Student: An arginine stands out on a strand of our target, a minor tail protein, offering both a charged tip and a long hydrocarbon stem. How does the starting nanobody meet it?

The target sequence is: MAEGWTKDPGAKLDYHFDWIRWLEAGESITTSTFEVTAGLTVENTENVATNTTVWLSGGQRGQAYTITNRVVTSAGRIDERSAILRVRDR

The starting binder is: QVQLQESGGGLVQAGGSLRLSCATSTHLYNLAAVAWFRQAPGKEREFVAVLRLLGGKTDYANSVKNRFTISRDNAKNTVYLQMNSLKPEDTAVYYCAAVQAVTNATNPESYNNWGQGTQVTVSS

Co-folded model of the target and the binder:
Amino acid sequence: MAEGWTKDPGAKLDYHFDWIRWLEAGESITTSTFEVTAGLTVENTENVATNTTVWLSGGQRGQAYTITNRVVTSAGRIDERSAILRVRDR
Amino acid sequence: QVQLQESGGGLVQAGGSLRLSCATSTHLYNLAAVAWFRQAPGKEREFVAVLRLLGGKTDYANSVKNRFTISRDNAKNTVYLQMNSLKPEDTAVYYCAAVQAVTNATNPESYNNWGQGTQVTVSS
């Protein structure tokens, strides 16, 4: 299910996907990749335990952007999730 | 740091074919996009083709559509550029580029890993 995220046009913020409910006991995330609609800038990414993180800046006021995260796990499972980021005054 | 090594360049007559390879130092599942760019003498580096690895979607520069095909072999951690019906204007150094999080996939500034390039020369 896509999450509803927001940011001011000038903000640089971190956004998180929480994979805890999808992961099985003892399963960890080994890799994380992102695809982001053109118009945003990816500043950094990280994954810690059951969470993946993308730092995003830029975007045009009034526009919506899709962020898709794909993970590969210690058990070889692969899945992806998407969130919608709306750029507007906060 | 992802390392990229291009191979397969060379001299070919117009109308001929070449296949370029881009070997990556990591599994392709660890990458969001792999792209080919090219640069002819005196020109800016230009987009050729991209494979978006989260969805498998491809895109091509208009000048190479229907002549070039980008593909992959996950077992070899390698992305290919099949170049058919080559023309003298395809002469350039071809570069492989990769990134772990992609936004504007046709912009060279979106990529943080680059190969050293392989020369393709098409004679008439």
């Amino acid at each position: 299910m896509a999450e509803g995220w927001t940011k001011d046009p000038g903000a640089k913020l971190d956004y998180h996907f929480d994979w805890i409910r999808w992961l099985e006991a003892g399963e960890s995330i080994t890799t994380s990749t992102f695809e982001v609609t053109a118009g945003l800038t990816v500043e950094n990414t990280e994954n810690v335990a059951t969470n993946t993180t993308v730092w995003l800046s830029g975007g045009q006021r009034g526009q919506a952007y899709t962020i898709t995260n794909r993970v590969v796990t210690s058990a070889g499972r692969i899945d992806e999730r998407s969130a919608i980021l709306r750029v507007r005054d906060r | 740091q992802v390392q990229l090594q291009e191979s397969g360049g060379g001299l070919v007559q117009a109308g001929g074919s070449l296949r370029l390879s881009c070997a990556t130092s990591t599994h392709l599942y660890n990458l969001a996009a792999v792209a080919w760019f090219r640069q002819a003498p005196g020109k800016e580096r230009e987009f050729v083709a991209v494979l978006r690895l989260l969805g498998g979607k491809t895109d091509y520069a208009n000048s190479v559509k229907n002549r070039f095909t980008i593909s992959r072999d996950n077992a070899k951690n390698t992305v290919y550029l099949q170049m058919n019906s080559l023309k003298p204007e395809d002469t350039a150094v071809y570069y492989c580029a990769a990134v772990q999080a992609v936004t504007n996939a046709t912009n060279p500034e979106s990529y943080n890993n680059w190969g050293q390039g392989t020369q393709v020369t098409v004679s008439s």

Tutor: All structures and outcomes here are computed from modelled interfaces, not measured. With sequential numbering along each chain, that residue is target Arg70, which hydrogen-bonds to the backbone of binder Tyr29 and Leu31 in CDR1 and Leu53 in CDR2. Also in CDR2, Arg52 forms a salt bridge with target Glu35. CDR3 pairs backbone to backbone with the target strand carrying Phe34 and Val36.

Student: What happens to affinity when Thr103→Asn is introduced into the binder's CDR3?

Tutor: Predicted affinity falls sharply. Thr103 rests against target Val36 and hydrogen-bonds to the backbone of Val36, Thr37 and Leu40, where the strand turns into a loop. With asparagine, the binder has no reliable placement. Its longer amide may fit that turn less well than a compact hydroxyl.

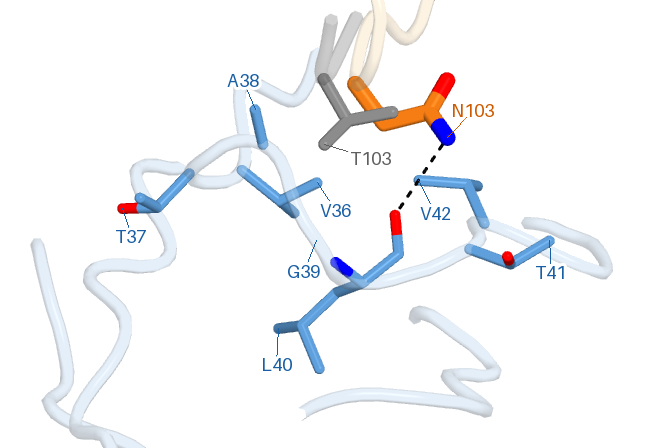
Binder Thr103→Asn beside target Val36 through Val42, with the old side chain gray, the new one orange and target residues blue. Dashes in these pictures mark polar contacts in a single prediction; the text goes by what most predictions agree on, which may be fewer bonds.

Student: Rate Leu53→Tyr, in CDR2, as positive, negative or null for affinity.

Tutor: Negative, the prediction says. Leu53 meets target Arg70 through its backbone, which tyrosine also has, yet the modelled complex becomes uncertain. The contacts don't explain this, though the side chain might help shape the loop.

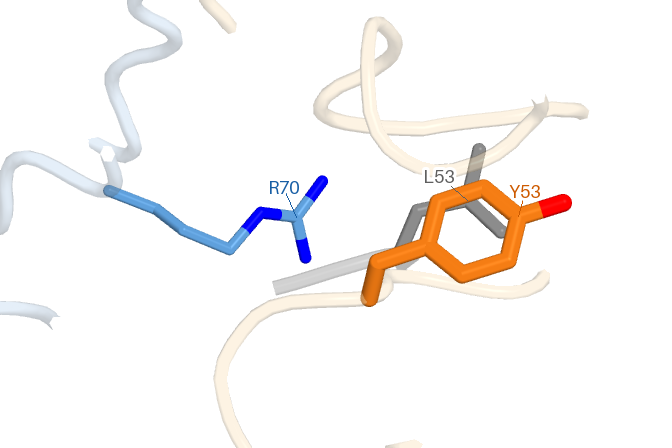
Binder Leu53→Tyr near target Arg70.

Student: Sort Leu53→Asp + Asn104→Phe into one of three bins: stronger binder, weaker binder or no change.

Tutor: A much weaker binder, as modelled. Leu53's backbone bonded to target Arg70, and Asn104 in CDR3 only grazed target Ala38. Now no convincing arrangement emerges. Aspartate could attract Arg70 but be repelled by nearby Glu35; either mutation may be responsible.

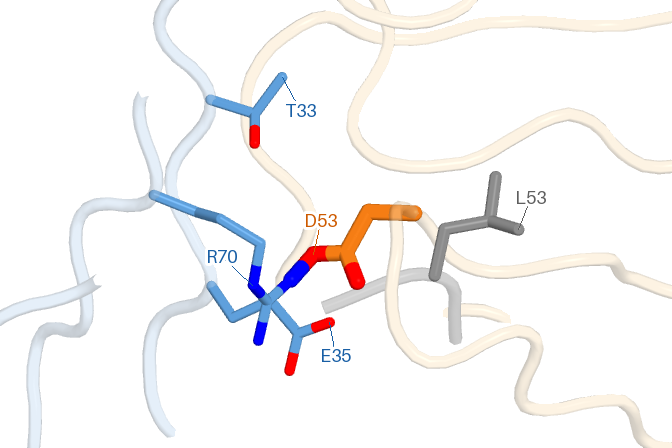
Binder Leu53→Asp near target Thr33, Glu35 and Arg70.

Student: Would Gly55→Lys + Val102→Ile make the binder better?

Tutor: Probably, yes: predicted binding improves. Gly55 in CDR2 had no lasting contact, whereas lysine lies along target Thr68 and forms a salt bridge with Glu80. Ile102 in CDR3 keeps valine's backbone bonds to target Phe34 and Val36 and its contact with Glu35. Lysine's reach is a tempting explanation, but this trial cannot separate the two. Both enter the current lead.

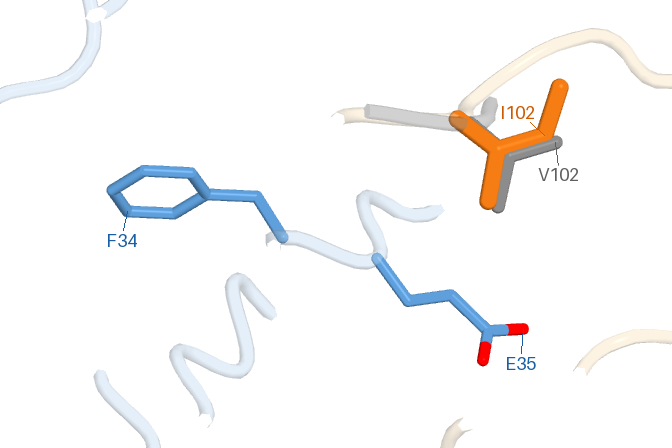
Binder Val102→Ile beside target Phe34 and Glu35.

Student: Does Thr103→Asn reduce affinity in this background?

Tutor: Yes, computed affinity decreases. This time the complex is defined enough to inspect. Asparagine keeps the hydrogen bond to target Leu40's backbone but loses those to Val36 and Thr37, along with the snug contact against Val36. Polarity alone does not seem to replace threonine's geometry.

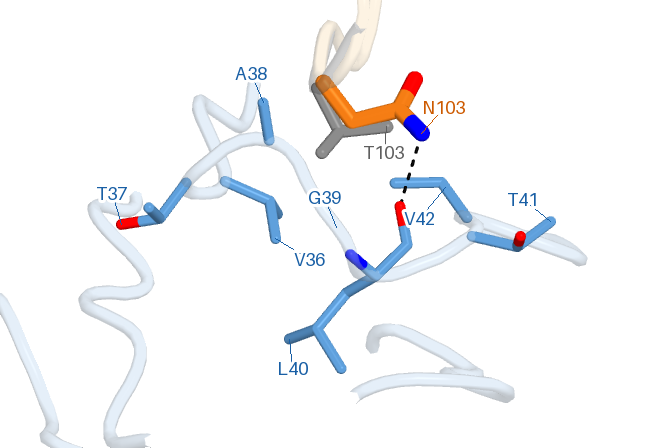
Binder Thr103→Asn beside target Val36 through Val42.

Student: What happens to affinity with Thr103→Leu?

Tutor: It is predicted to fall steeply. Leucine's side chain cannot hydrogen-bond to the target backbone at Val36, Thr37 or Leu40, and the binder's position becomes unclear. Presumably its hydrocarbon offers too little in exchange, so Thr103 stays.

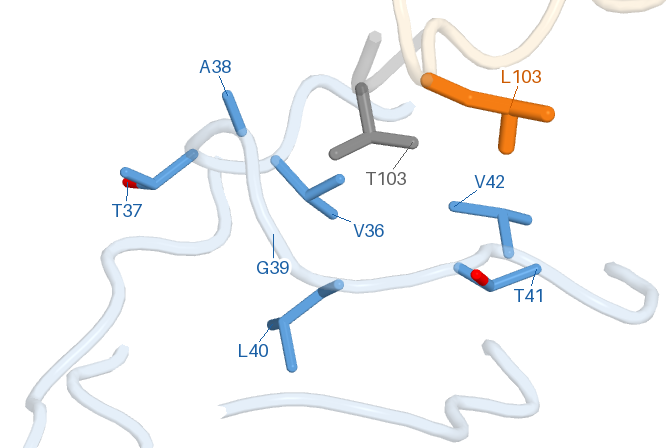
Binder Thr103→Leu beside target Val36 through Val42.

Student: How would you rate Leu54→His, in CDR2?

Tutor: Null, most likely, for predicted affinity. Leu54 nestles among target Thr33, Phe34, Glu35, Thr68 and Arg70. Histidine still touches Phe34, Glu35 and Arg70, loses Thr68, and hydrogen-bonds to Thr33. That bond may offset the lost nonpolar contact. The current lead keeps leucine.

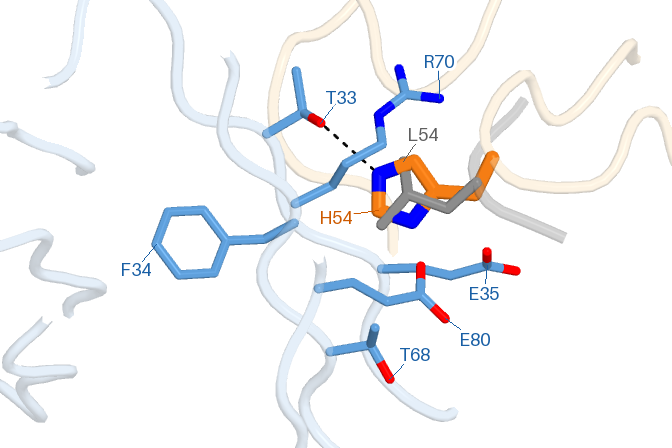
Binder Leu54→His among target Thr33, Phe34, Glu35, Thr68, Arg70 and Glu80.

Student: Which bin takes Leu54→Trp + Ala101→Phe?

Tutor: Weaker binder, by a wide predicted margin. Leu54 occupied the patch between target Glu35 and Arg70, while Ala101 in CDR3 sat against target Phe34 and Val42. With both enlarged, no dependable complex is found. Crowding is plausible at either position.

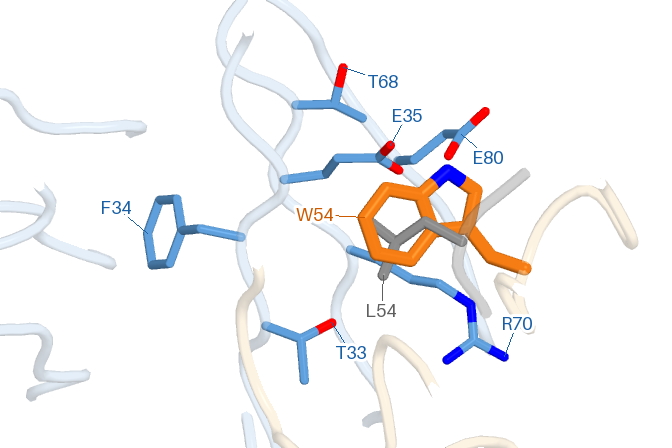
Binder Leu54→Trp among target Thr33, Phe34, Glu35, Thr68, Arg70 and Glu80.

Student: Would Leu31→Phe + Arg52→Lys + Leu53→Ala + Leu54→Thr improve the binder?

Tutor: Probably not; modelled binding looks worse. Lys52 preserves the salt bridge to target Glu35, and Thr54 hydrogen-bonds to that glutamate but gives up leucine's broad contact. Phe31 merely brushes target Thr33, and Ala53 hardly reaches Arg70. Their backbone bonds to Arg70 disappear, as does Tyr29's. Binder Asn30 also loses its close fit with target Thr31, and Ala101 with Phe34. This suggests the loops have shifted, though no single mutation can be blamed.

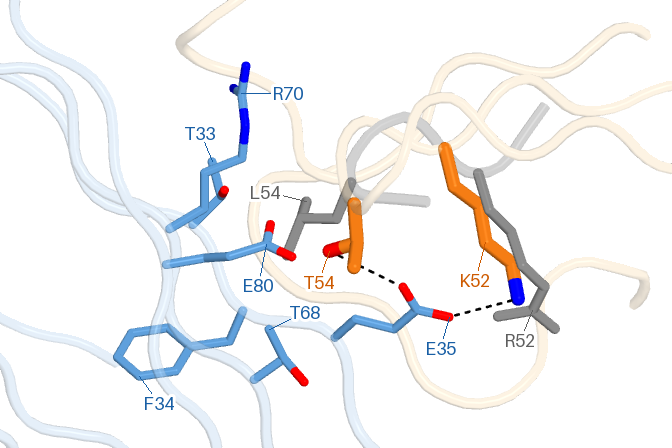
Binder Leu54→Thr + Arg52→Lys near target Thr33, Phe34, Glu35, Thr68, Arg70 and Glu80.

Student: Does Leu54→Ile reduce the binder's affinity?

Tutor: No, affinity seems to increase in the prediction. Isoleucine retains target Thr33, Phe34, Glu35 and Arg70 while losing Thr68, so no added contact accounts for the gain. Branching nearer the backbone may fit the patch better or steady the loop. Ile54 joins the current lead.

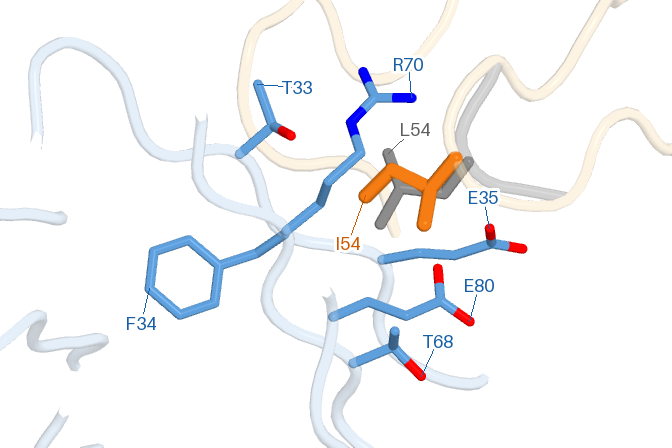
Binder Leu54→Ile among target Thr33, Phe34, Glu35, Thr68, Arg70 and Glu80.

Student: What happens to affinity with Tyr29→Trp + Ile54→Val + Gln100→Tyr + Thr103→Phe?

Tutor: Computed affinity drops heavily. Tyr29 lay against target Ile78, Ile54 beside Arg70, Gln100 along Phe34's backbone, and Thr103 at the turn following Val36. The variant has no trustworthy placement. Added bulk, a shorter residue 54 or the missing hydroxyl at 103 could each contribute.

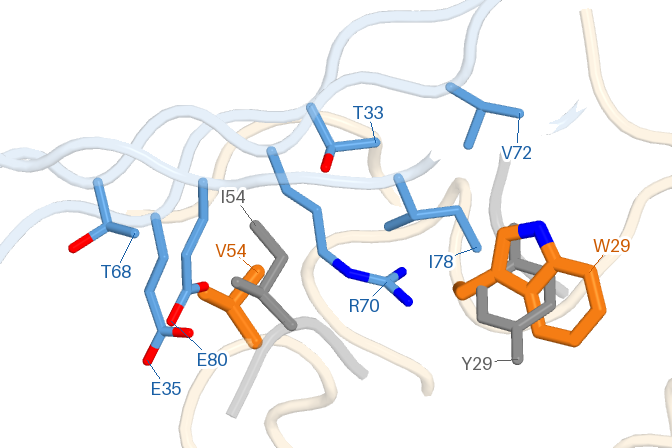
Binder Ile54→Val + Tyr29→Trp near target Thr33, Glu35, Thr68, Arg70, Val72, Ile78 and Glu80.

Student: Is Gln100→Leu + Ile102→Gln positive, negative or null?

Tutor: Strongly negative, as predicted. Both CDR3 residues paired with the target's backbone, Gln100 at Phe34 and Ile102 at Phe34 and Val36. Afterwards the binding arrangement is unresolved. Isoleucine and valine favor an extended strand, so glutamine at 102 might loosen the pairing, but Leu100 could matter too.

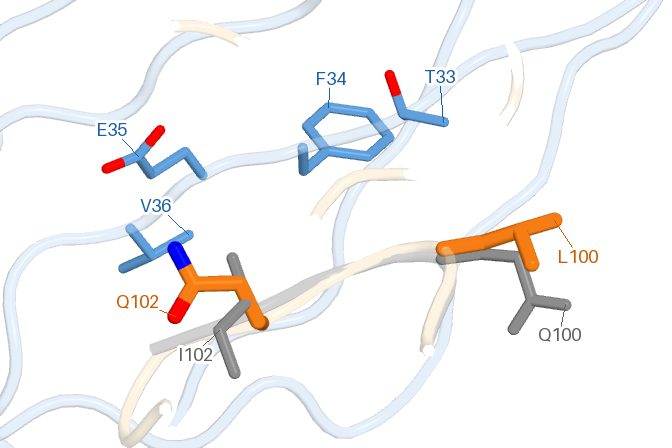
Binder Ile102→Gln + Gln100→Leu beside target Thr33 through Val36.

Student: Where would you sort Gln100→Glu + Thr103→Val?

Tutor: Under weaker binder, going by the model. Glu100 keeps the backbone bond to target Phe34. Val103 touches target Val36, Ala38 and Val42 but loses threonine's hydrogen bonds. Valine has nearly threonine's shape, which points toward the missing hydroxyl, although the new charge at 100 may share the cost.

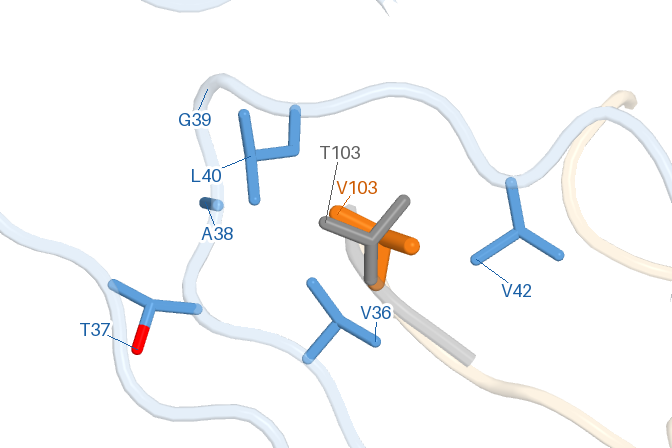
Binder Thr103→Val beside target Val36 through Leu40 and Val42.

Student: Would Lys55→Leu + Ile102→Val make it better?

Tutor: Probably not; predicted binding looks unchanged. In the current lead, Lys55 touches and hydrogen-bonds to target Thr68, with no Glu80 salt bridge evident. Leucine leans on Glu35 instead. Val102 makes the same contacts as isoleucine. A positive charge at 55 thus appears dispensable, at least in this pair. Lys55 and Ile102 stay.

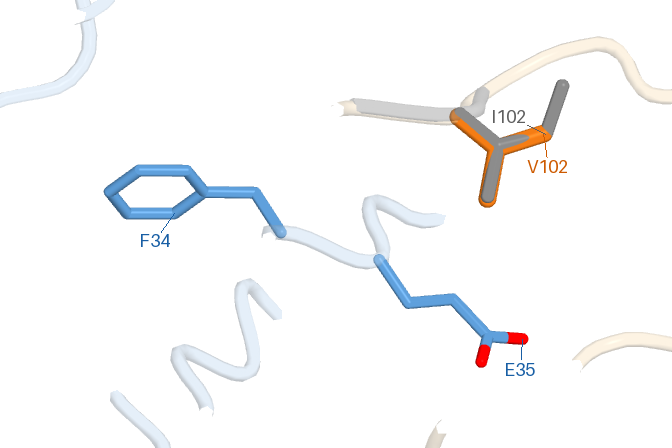
Binder Ile102→Val beside target Phe34 and Glu35.

Student: Does Leu53→Thr + Ile54→Val + Gln100→Arg + Ile102→Tyr reduce affinity?

Tutor: Yes, modelled affinity decreases greatly. The CDR2 pair engaged target Arg70 and the CDR3 pair bonded to the Phe34 strand, and now the binder cannot be placed with confidence. Disturbing both regions together may be too much, but the individual effects are unknown.

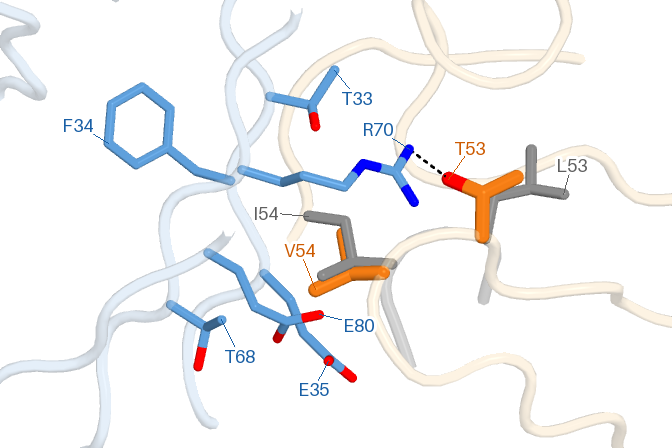
Binder Ile54→Val + Leu53→Thr near target Thr33, Phe34, Glu35, Thr68, Arg70 and Glu80.

Student: What happens to affinity when Thr103→Tyr is introduced?

Tutor: Predicted affinity holds about steady. Threonine's hydrogen bonds to the target backbone go, but tyrosine spreads across Val36, Leu40, Thr41 and Val42. Its broad, flat ring may repay the loss in a way leucine apparently could not. The current lead retains threonine.

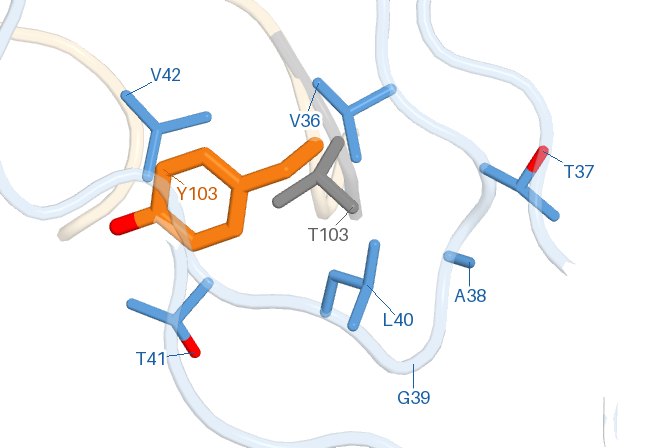
Binder Thr103→Tyr beside target Val36 through Val42.

Student: Rate Tyr29→Val + Thr58→Ser + Thr103→Tyr + Thr106→Asp.

Tutor: Positive, most likely: computed binding improves, and all four are carried forward. Val29 keeps the backbone bond to target Arg70 and rests on Val72 instead of Ile78. Tyr103 again covers target Val36, Leu40, Thr41 and Val42. Position 58 in CDR2 and position 106 in CDR3 make no persistent target contact before or after. Since Tyr103 alone was neutral, the gain probably needs at least one of the others, perhaps Val29.

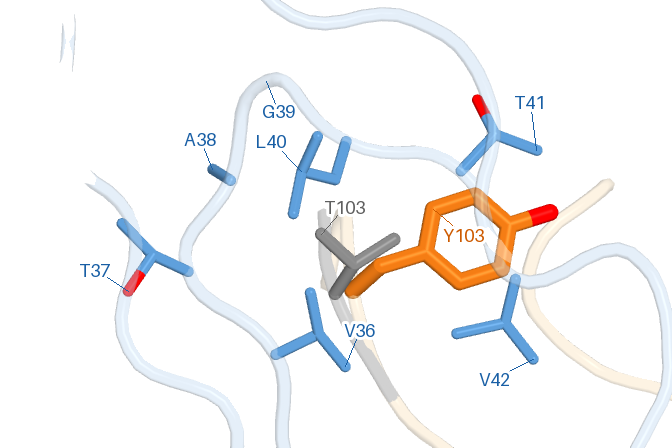
Binder Thr103→Tyr beside target Val36 through Val42.

Student: Which design is best overall?

Tutor: That last one, which has a confidently modelled interface and is predicted to bind far better than the start. It carries Tyr29→Val + Leu54→Ile + Gly55→Lys + Thr58→Ser + Val102→Ile + Thr103→Tyr + Thr106→Asp.

Its sequence is: QVQLQESGGGLVQAGGSLRLSCATSTHLVNLAAVAWFRQAPGKEREFVAVLRLIKGKSDYANSVKNRFTISRDNAKNTVYLQMNSLKPEDTAVYYCAAVQAIYNADNPESYNNWGQGTQVTVSS

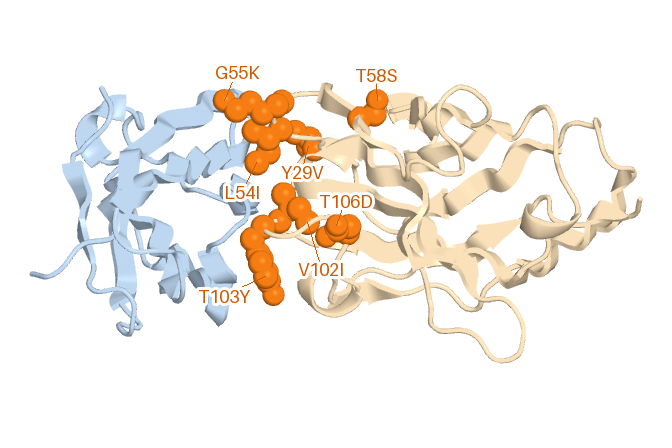
The whole final complex, with the target pale blue, the binder pale orange and side chains that differ from the start as orange spheres.

Student: So what does this target want from a binder?

Tutor: The predictions favor preserving the backbone hydrogen bonds: binder positions 29, 31 and 53 to target Arg70, and 100 and 102 to the strand at Phe34 and Val36. The best design supports these with Val29 against target Val72, Asn30 bonded to Thr31, Arg52 paired with Glu35, a small Ala101 against Phe34 and Val42, and Asn104 bonded to Gly39's backbone.

Among side chains, they favor leucine at 53, isoleucine at 54, and isoleucine or valine at 102, while 55 appears to accept lysine or leucine. Position 103 suits either threonine bonding into the target's turn or tyrosine lying across it. They disfavor asparagine or leucine at 103 and tyrosine at 53. Enlarging 54 and 101 together, or replacing 100 and 102 together, also looks risky, though those trials leave the responsible mutation uncertain.